Researcher: The target is small ribosomal subunit protein bS20, from unclassified Candidatus Sumerlaeota: MPNKESAKKRVRQNERKNQRNRAAKSEMRTMVKATLTEAQVTAAVPTEKLQGTQSLISRLCKRGVIHKKKAARIQSRLTRNVNKVAKKEE

The starting nanobody, numbered sequentially along its chain, is: QVQLQESGGGLVQAGGSLRLSCKASGITVSRDLMTWYRQAPGKERELVALIYNGFPPGTVDSVKGRFTISRDNVQNTVYLEMNNLKPEDTAVYYCNAFSADDGGDYWGQGTQVTVSS

Here is the predicted structure of the unmutated complex.
């Protein structure tokens, strides 16, 4: 059992990493929702908030918190949905 | 356990004012996305206002200049100040919280606002 102490340290490190990742994902979800909600309220694209939220998603992808394909999907859907809700019924 | 309790609704004449309150427990209004919605009879629920840190507080165009959203972090309460009320503002008003901590979506029971002409 030469790796018992290394395995214990790895488990503790994984638990701390998972906690940070869950908090980061929760912040991302809240920012996405808030950006969509602002677009609905103003009937306009909230450009600074949209850029900030897209930047957050990219940072989480770079840190490995979310997978590249998932990040691209979230970013694409966010832009499309913001544009849709910002465009009032004609 | 998360609870949202709206109050301050009632019957008011057109041109009048009301202030709605949403007292929260189990969440922290300063960290969460807080919104007001309303639902008139026979209509779908619609967004009225939002407040969230880092975003300007805002109201939809149909109530802009008449309604104001604010919060009191000490009282853990969100407010909707409604001025120059019109009969079309008649609805049940709901407080909503989207929790930054657990991703939960929480609703109050609603408070009736009736504006007579």
């Amino acid at each position: 059992m030469p790796n018992k102490e290394s395995a214990k340290k790895r488990v503790r490190q994984n638990e701390r990493k998972n906690q940070r990742n869950r908090a980061a994902k929760s912040e991302m979800r809240t920012m996405v929702k808030a950006t969509l909600t602002e677009a609905q309220v103003t009937a306009a694209v909230p450009t600074e908030k949209l850029q900030g939220t897209q930047s957050l998603i990219s940072r989480l992808c770079k840190r490995g918190v979310i997978h590249k394909k998932k990040a691209a999907r979230i970013q694409s859907r966010l832009t499309r949905n913001v544009n849709k809700v910002a465009k009032k019924e004609e | 356990q998360v609870q949202l309790q709206e109050s301050g609704g009632g019957l008011v004449q057109a041109g009048g004012s009301l202030r709605l309150s949403c007292k929260a427990s189990g969440i922290t209004v300063s960290r969460d996305l807080m919104t007001w919605y309303r639902q008139a009879p026979g209509k779908e629920r619609e967004l009225v206002a939002l407040i969230y840190n880092g975003f300007p507080p805002g109201t939809v165009d149909s109530v802009k200049g008449r309604f104001t959203i604010s919060r009191d972090n000490v009282q853990n309460t969100v407010y909707l100040e409604m001025n120059n009320l019109k009969p079309e503002d008649t609805a049940v008003y709901y407080c909503n919280a989207f929790s930054a901590d657990d991703g939960g979506d929480y609703w109050g029971q609603g408070t009736q606002v009736t504006v007579s002409s």

Modeller: Every structure and binding effect here is computed, not measured.

Researcher: The first trial changes the binder's phenylalanine 55 to histidine and glycine 103 to leucine. Would that be an upgrade for binding?

Modeller: Phe55, in CDR2, lies against the target's Met31, Ala34, Thr35, Glu38 and Lys49, while Gly103, in CDR3, grazes target Ser26. The prediction is a large downgrade, with no reliable binding pose. A smaller, more polar ring may cover that patch poorly, though either mutation could be responsible.

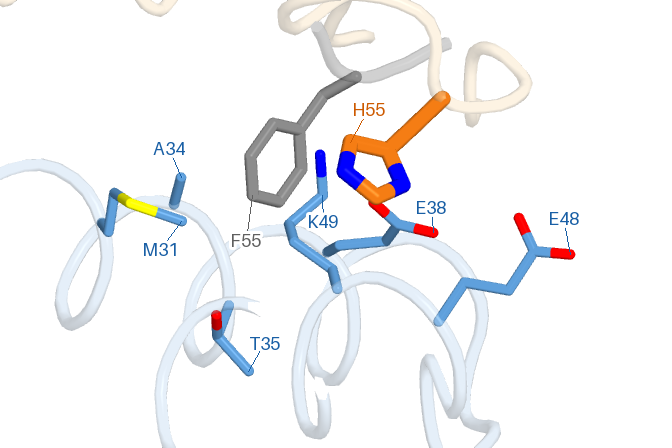
Phenylalanine 55 to histidine near target Met31, Ala34, Glu38 and Lys49, with the old side chain gray, the new one orange and target residues blue. Each close-up shows one of several predicted models, with close polar atoms joined by dashes; the discussion ignores those that don't recur across predictions.

Researcher: Suppose the starting design had leucine 33 to tyrosine and leucine 50 to methionine. Would it become a poorer binder?

Modeller: Leu33, in CDR1, meets target Lys33 and Ala34, and Leu50, in CDR2, meets target Thr37 and Val41. Yes, a much poorer one is predicted, and its placement is uncertain. Tyrosine may be too bulky so close to the target's helix.

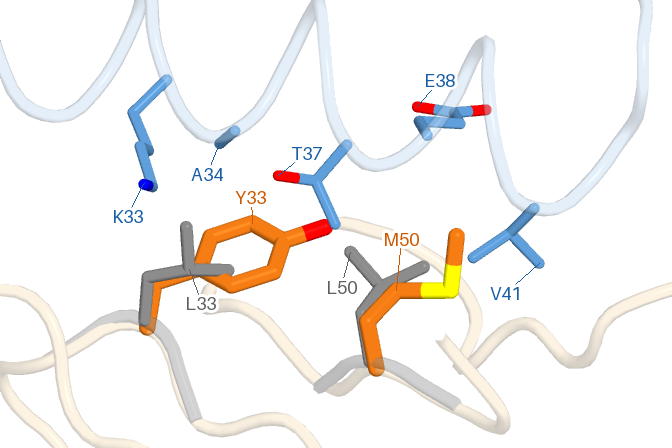
Leucine 33 to tyrosine and leucine 50 to methionine, laid onto the earlier pose near target Lys33, Ala34, Thr37 and Val41.

Researcher: Does a variant with tyrosine 52 to glutamine and phenylalanine 55 to glutamate lose affinity?

Modeller: Tyr52, in CDR2, covers target Thr30 and Ala34, next to Phe55's patch. Yes, much of the predicted affinity is lost, and no convincing complex emerges. Removing both rings probably sacrifices nonpolar contact, and the glutamate could repel target Glu38.

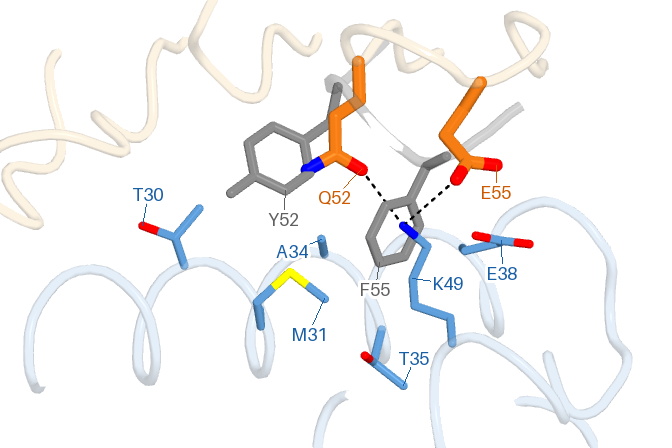
Tyrosine 52 to glutamine and phenylalanine 55 to glutamate near target Thr30, Ala34, Glu38 and Lys49.

Researcher: With phenylalanine 55 to threonine, phenylalanine 98 to aspartate and glycine 103 to glutamine, would binding suffer?

Modeller: Phe55 and Gly103 sit as before, and Phe98, in CDR3, rests on target Arg29, Thr30 and Lys33. Yes, predicted binding suffers. Asp98 forms salt bridges with target Arg29 and Lys33, and Gln103 reaches target Ser26 and Arg29. But Thr55 keeps only target Lys49, now with a hydrogen bond. The new polar contacts apparently cannot repay the loss of two rings.

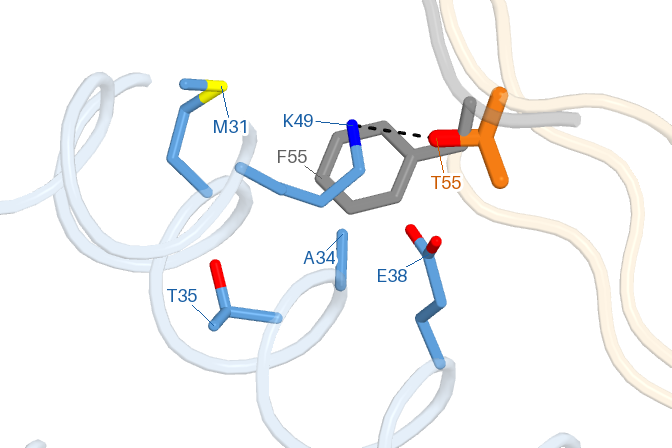
Phenylalanine 55 to threonine near target Met31, Ala34, Thr35, Glu38 and Lys49.

Researcher: What would you expect from the binder's threonine 35 to arginine and tyrosine 52 to tryptophan?

Modeller: The binder's Thr35 only brushes target Thr37, while Tyr52 sits on target Thr30 and Ala34. Expect far weaker binding, with no dependable pose. Both replacements are larger, so crowding is plausible.

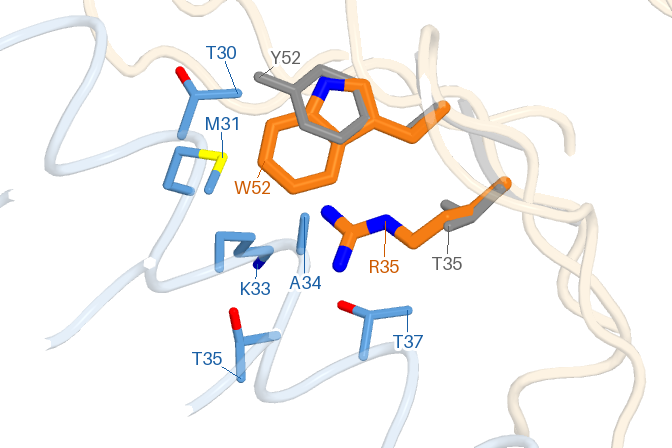
Threonine 35 to arginine and tyrosine 52 to tryptophan, laid onto the earlier pose near target Thr30, Ala34 and Thr37.

Researcher: Is the interaction likely to be reinforced by phenylalanine 98 to aspartate with aspartate 101 to leucine?

Modeller: Phe98 lies across target Arg29, Thr30 and Lys33, and nearby Asp101 hardly reaches target Ser26. No, it is predicted to be badly undermined, leaving the pose unresolved. Asp98 appears in a second losing variant, so charge may be no substitute for packing there, although Leu101 could also hurt.

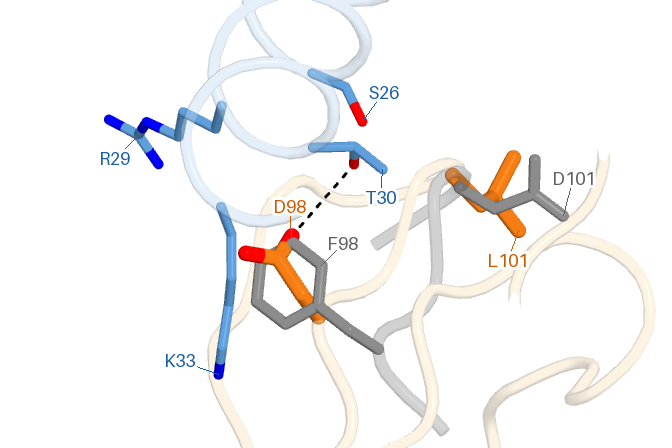
Phenylalanine 98 to aspartate and aspartate 101 to leucine near target Ser26, Arg29, Thr30 and Lys33.

Researcher: Suppose someone swapped in leucine 50 to tyrosine, glycine 58 to arginine and aspartate 105 to glutamate. An upgrade?

Modeller: Leu50 touches target Thr37 and Val41. Gly58, in CDR2, skims target Val41, and Asp105, in CDR3, skims target Lys33. Yes, a predicted upgrade, and this becomes the current lead. Tyr50 retains the leucine's contacts and hydrogen bonds to target Glu38. Arg58 makes a salt bridge with that same glutamate and leans on target Val41 and Thr42. Glu105 has no lasting contact, so the gain probably comes from adding partners for the target's Glu38 while preserving packing.

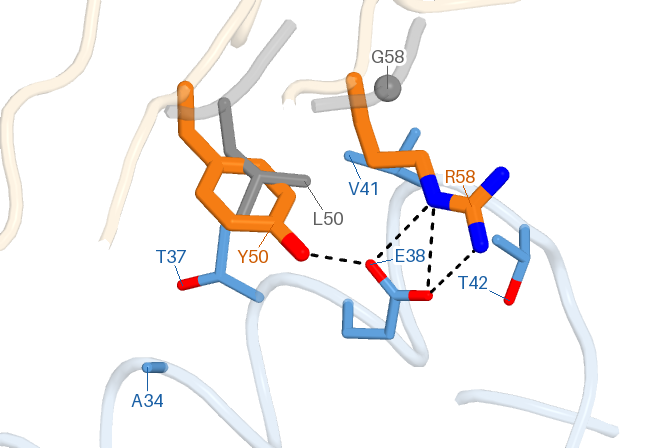
Leucine 50 to tyrosine and glycine 58 to arginine near target Thr37, Glu38, Val41 and Thr42.

Researcher: Suppose the current lead had arginine 31 to aspartate and leucine 33 to glutamine. Would it be a poorer binder?

Modeller: Arg31, in CDR1, has a salt bridge with target Glu27, and Leu33 touches target Lys33 and Ala34. Yes, a poorer one in the predictions. Asp31 finds no stable partner. Gln33 hydrogen bonds to target Thr37 and the backbone of target Ala34, and the binder's Glu105 now pairs with target Lys33. Losing the original charge pair or putting an amide on a nonpolar spot may outweigh those gains.

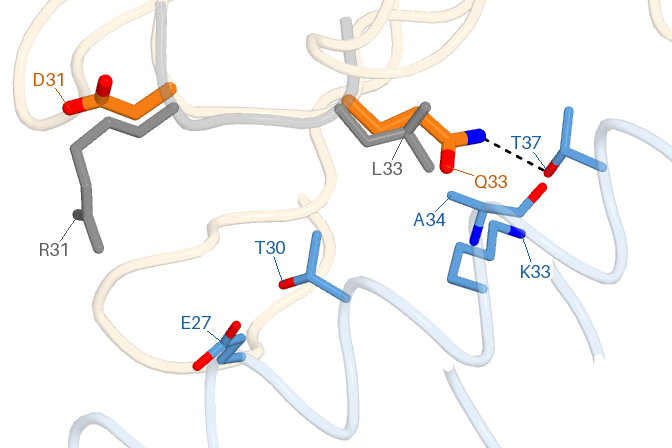
Arginine 31 to aspartate and leucine 33 to glutamine near target Glu27, Lys33, Ala34 and Thr37.

Researcher: Does the current lead lose affinity with tyrosine 50 to asparagine and aspartate 102 to tyrosine?

Modeller: Tyr50 spans target Thr37, Glu38 and Val41, while Asp102, in CDR3, only grazes target Ser26 and Arg29. Yes, the predicted loss is large, with no trustworthy pose. Asparagine is probably too short and polar to cover what tyrosine or leucine does, though Tyr102 may contribute.

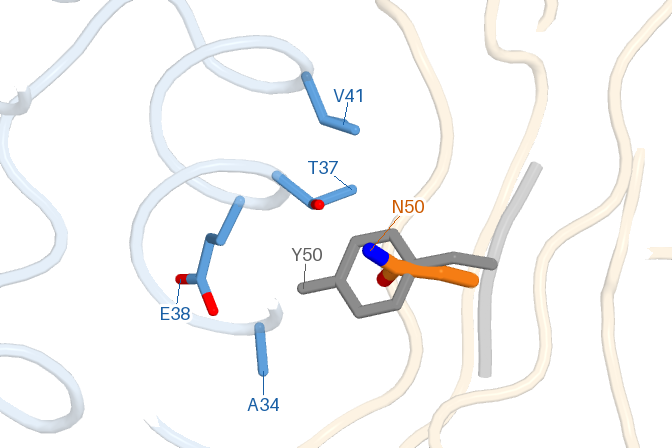
Tyrosine 50 to asparagine near target Thr37, Glu38 and Val41.

Researcher: If tyrosine 50 to leucine, glycine 54 to aspartate and arginine 58 to glycine were made, would binding suffer?

Modeller: Tyr50 and Arg58 both hold target Glu38, and Gly54, in CDR2, hydrogen bonds through its backbone to target Lys49. Yes, modelled binding suffers. Leu50 still packs, but the hydrogen bond and salt bridge to target Glu38 disappear. Asp54 holds no contact, and the binder's Phe55 slips off target Ala34, Thr35 and Glu38. This supports the value of the tyrosine and arginine, though Asp54 clouds the comparison.

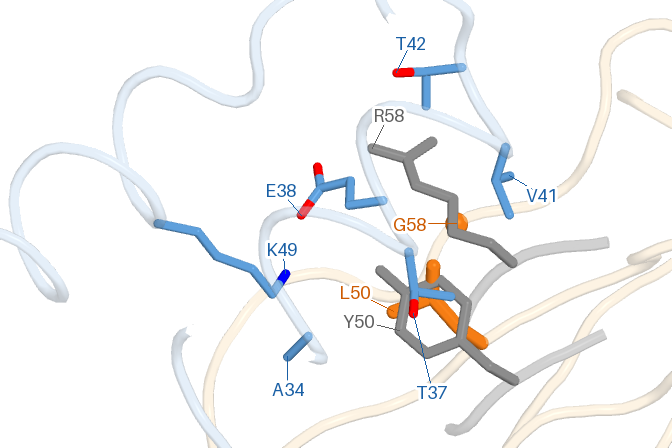
Tyrosine 50 to leucine and arginine 58 to glycine near target Thr37, Glu38, Val41 and Thr42.

Researcher: What would you expect from leucine 33 to valine and phenylalanine 98 to glutamine?

Modeller: Both residues touch target Lys33, with Leu33 also on target Ala34 and Phe98 on target Arg29 and Thr30. Expect stronger binding, so this becomes the current lead. Val33 adds target Thr30, and Gln98 keeps the ring's partners. The binder's Tyr52 gains a hydrogen bond to target Thr30, and its Asn96 and Glu105 engage target Lys33, although its Ser99 and Ala100 loosen from target Thr30. The smaller valine may let the surfaces fit more closely.

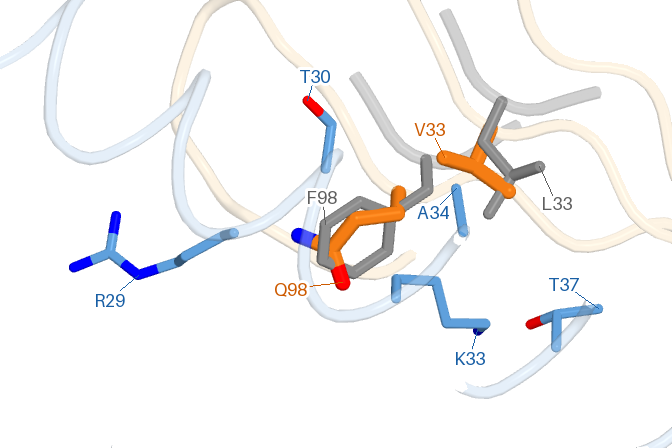
Leucine 33 to valine and phenylalanine 98 to glutamine near target Arg29, Thr30, Lys33 and Ala34.

Researcher: Is the interaction likely to be reinforced by serine 99 to glycine and aspartate 102 to serine?

Modeller: Both are marginal CDR3 contacts, Ser99 with target Ser26 and Thr30, and Asp102 with target Ser26 and Arg29. No, it is predicted to be severely undermined. Gly99 just brushes target Thr30, and Ser102 has no steady partner. Elsewhere, the binder's Gly54 and Asn96 lose hydrogen bonds, and its Arg58 approaches the like-charged target Lys49. The local contacts explain little, but a looser loop might shift the whole binder.

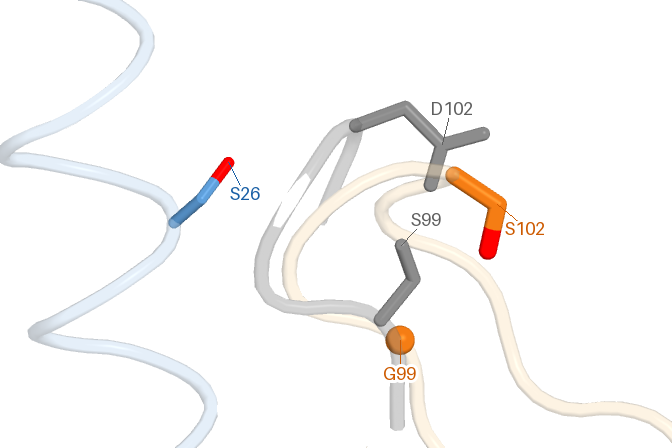
Serine 99 to glycine and aspartate 102 to serine near target Ser26.

Researcher: Would proline 57 to glycine with glutamine 98 to phenylalanine be an upgrade?

Modeller: Pro57, in CDR2, has no consistent target contact, and Gln98 lies on target Arg29, Thr30 and Lys33. Yes, a computed upgrade, which becomes the current lead. Gly57 also stays off the target, and Phe98 covers the same residues as the glutamine. The backbones of the binder's Ala100 and Asp101 gain hydrogen bonds to target Arg29, while its Gly54 loses the bond to target Lys49. The ring may seat CDR3 better, or the glycine may relax CDR2.

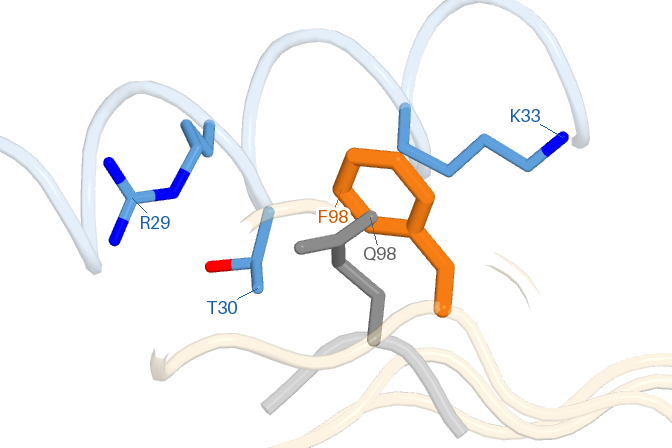
Glutamine 98 to phenylalanine near target Arg29, Thr30 and Lys33.

Researcher: Suppose proline 56 to valine and phenylalanine 98 to glutamate were present. Would this be a poorer binder?

Modeller: Pro56, in CDR2, now skims target Lys49, and Phe98 is on its usual patch. Yes, a far poorer one is predicted, without a credible pose. Every variant with an acid at binder position 98 loses, despite the positive charges nearby, perhaps because burying a carboxylate is costly. Removing the proline could also distort CDR2.

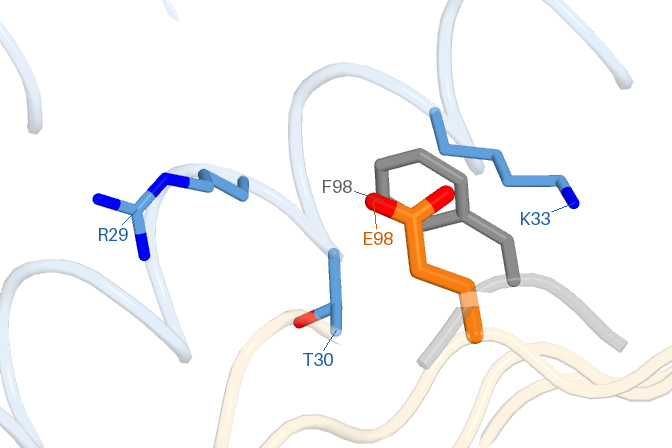
Phenylalanine 98 to glutamate near target Arg29, Thr30 and Lys33.

Researcher: Does a variant with tyrosine 52 to lysine and alanine 100 to valine lose affinity?

Modeller: Tyr52 hydrogen bonds to target Thr30 and covers target Met31 and Ala34. The backbone of Ala100 bonds to target Ser26 and Arg29. Yes, predicted affinity drops steeply, and the pose is uncertain. Lysine probably cannot replace the tyrosine's flat surface and hydroxyl, and valine might crowd the backbone bonds.

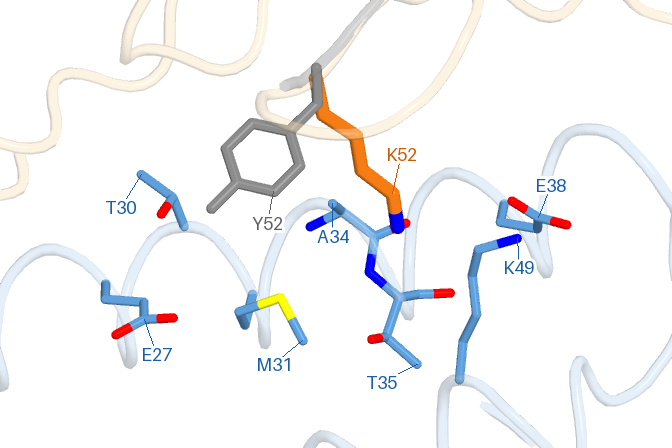
Tyrosine 52 to lysine, laid onto the earlier pose near target Thr30, Met31 and Ala34.

Researcher: With threonine 59 to valine and glutamate 105 to arginine, would binding suffer?

Modeller: Thr59, in CDR2, makes only glancing contact with target Val41, while Glu105 has a salt bridge with target Lys33. Yes, computed binding suffers heavily, and no clear pose remains. Turning attraction to that lysine into repulsion is the likelier cause.

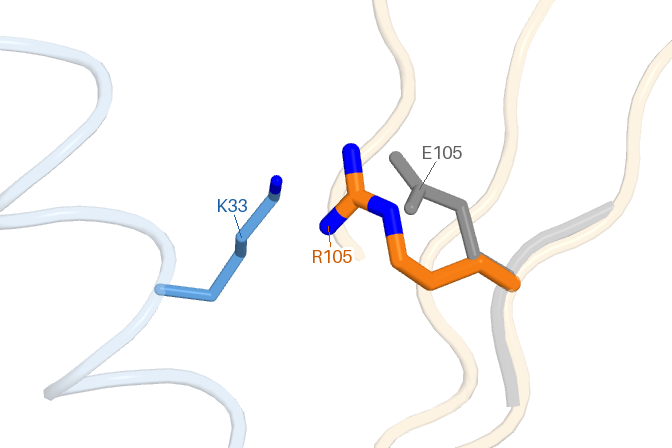
Glutamate 105 to arginine, laid onto the earlier pose near target Lys33.

Researcher: What would you expect from valine 33 to leucine and phenylalanine 55 to tyrosine?

Modeller: Val33 touches target Thr30, Lys33 and Ala34, and Phe55 touches target Met31, Ala34 and Lys49. Expect much weaker binding. Leu33 gives up target Thr30, and Tyr55 merely grazes target Lys49. The binder's Tyr52 loses its hydrogen bond, and CDR3 trades its backbone bonds to target Arg29 for others. Leucine is tolerated in earlier leads, so the added hydroxyl may be displacing the ring, though neither mutation is tested alone.

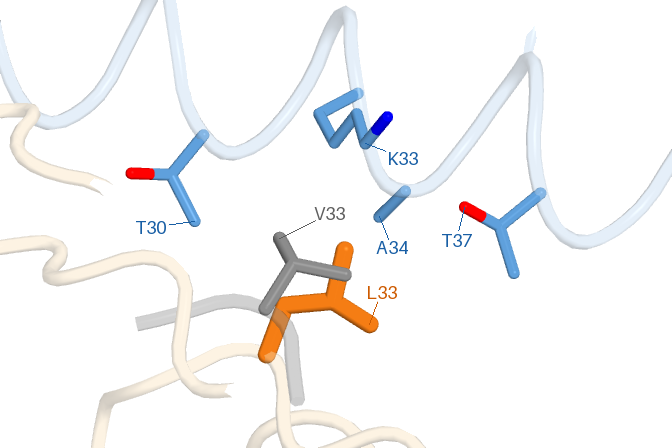
Valine 33 to leucine near target Thr30, Lys33 and Ala34.

Researcher: Which design is best overall?

Modeller: The current lead, with leucine 33 to valine, leucine 50 to tyrosine, proline 57 to glycine, glycine 58 to arginine and aspartate 105 to glutamate. It is predicted to bind far better than the start, with a confidently modelled interface: QVQLQESGGGLVQAGGSLRLSCKASGITVSRDVMTWYRQAPGKERELVAYIYNGFPGRTVDSVKGRFTISRDNVQNTVYLEMNNLKPEDTAVYYCNAFSADDGGEYWGQGTQVTVSS

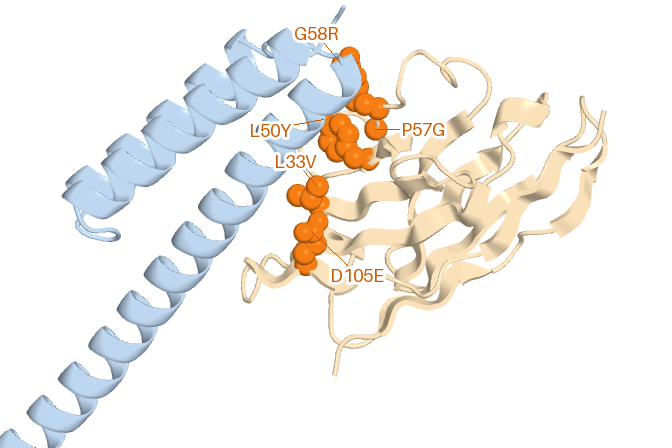
The whole final complex, with the target pale blue, the binder pale orange and side chains that differ from the start as orange spheres.

Researcher: What does this target want from a binder?

Modeller: The predictions favor nonpolar cover along its helical surface, flanked by matched charges. The binder's compact Val33 and aromatic Tyr52 and Phe55 surround target Ala34, while framework Leu47 and Val60 cover target Val41. On one side, the binder's Tyr50 and Arg58 give target Glu38 a hydrogen bond and a salt bridge. On the other, its Phe98 lies across target Arg29, Thr30 and Lys33, its Glu105 pairs with that lysine, and the CDR3 backbone bonds to target Ser26 and Arg29.

In the binder, the predictions argue against replacing Tyr52 or Phe55, a large or polar residue at 33, a short polar one at 50, an acid at 98 and a positive charge at 105. Even lightly touching CDR3 residues deserve caution. Since the mutations all come in groups, each single-position preference remains an inference.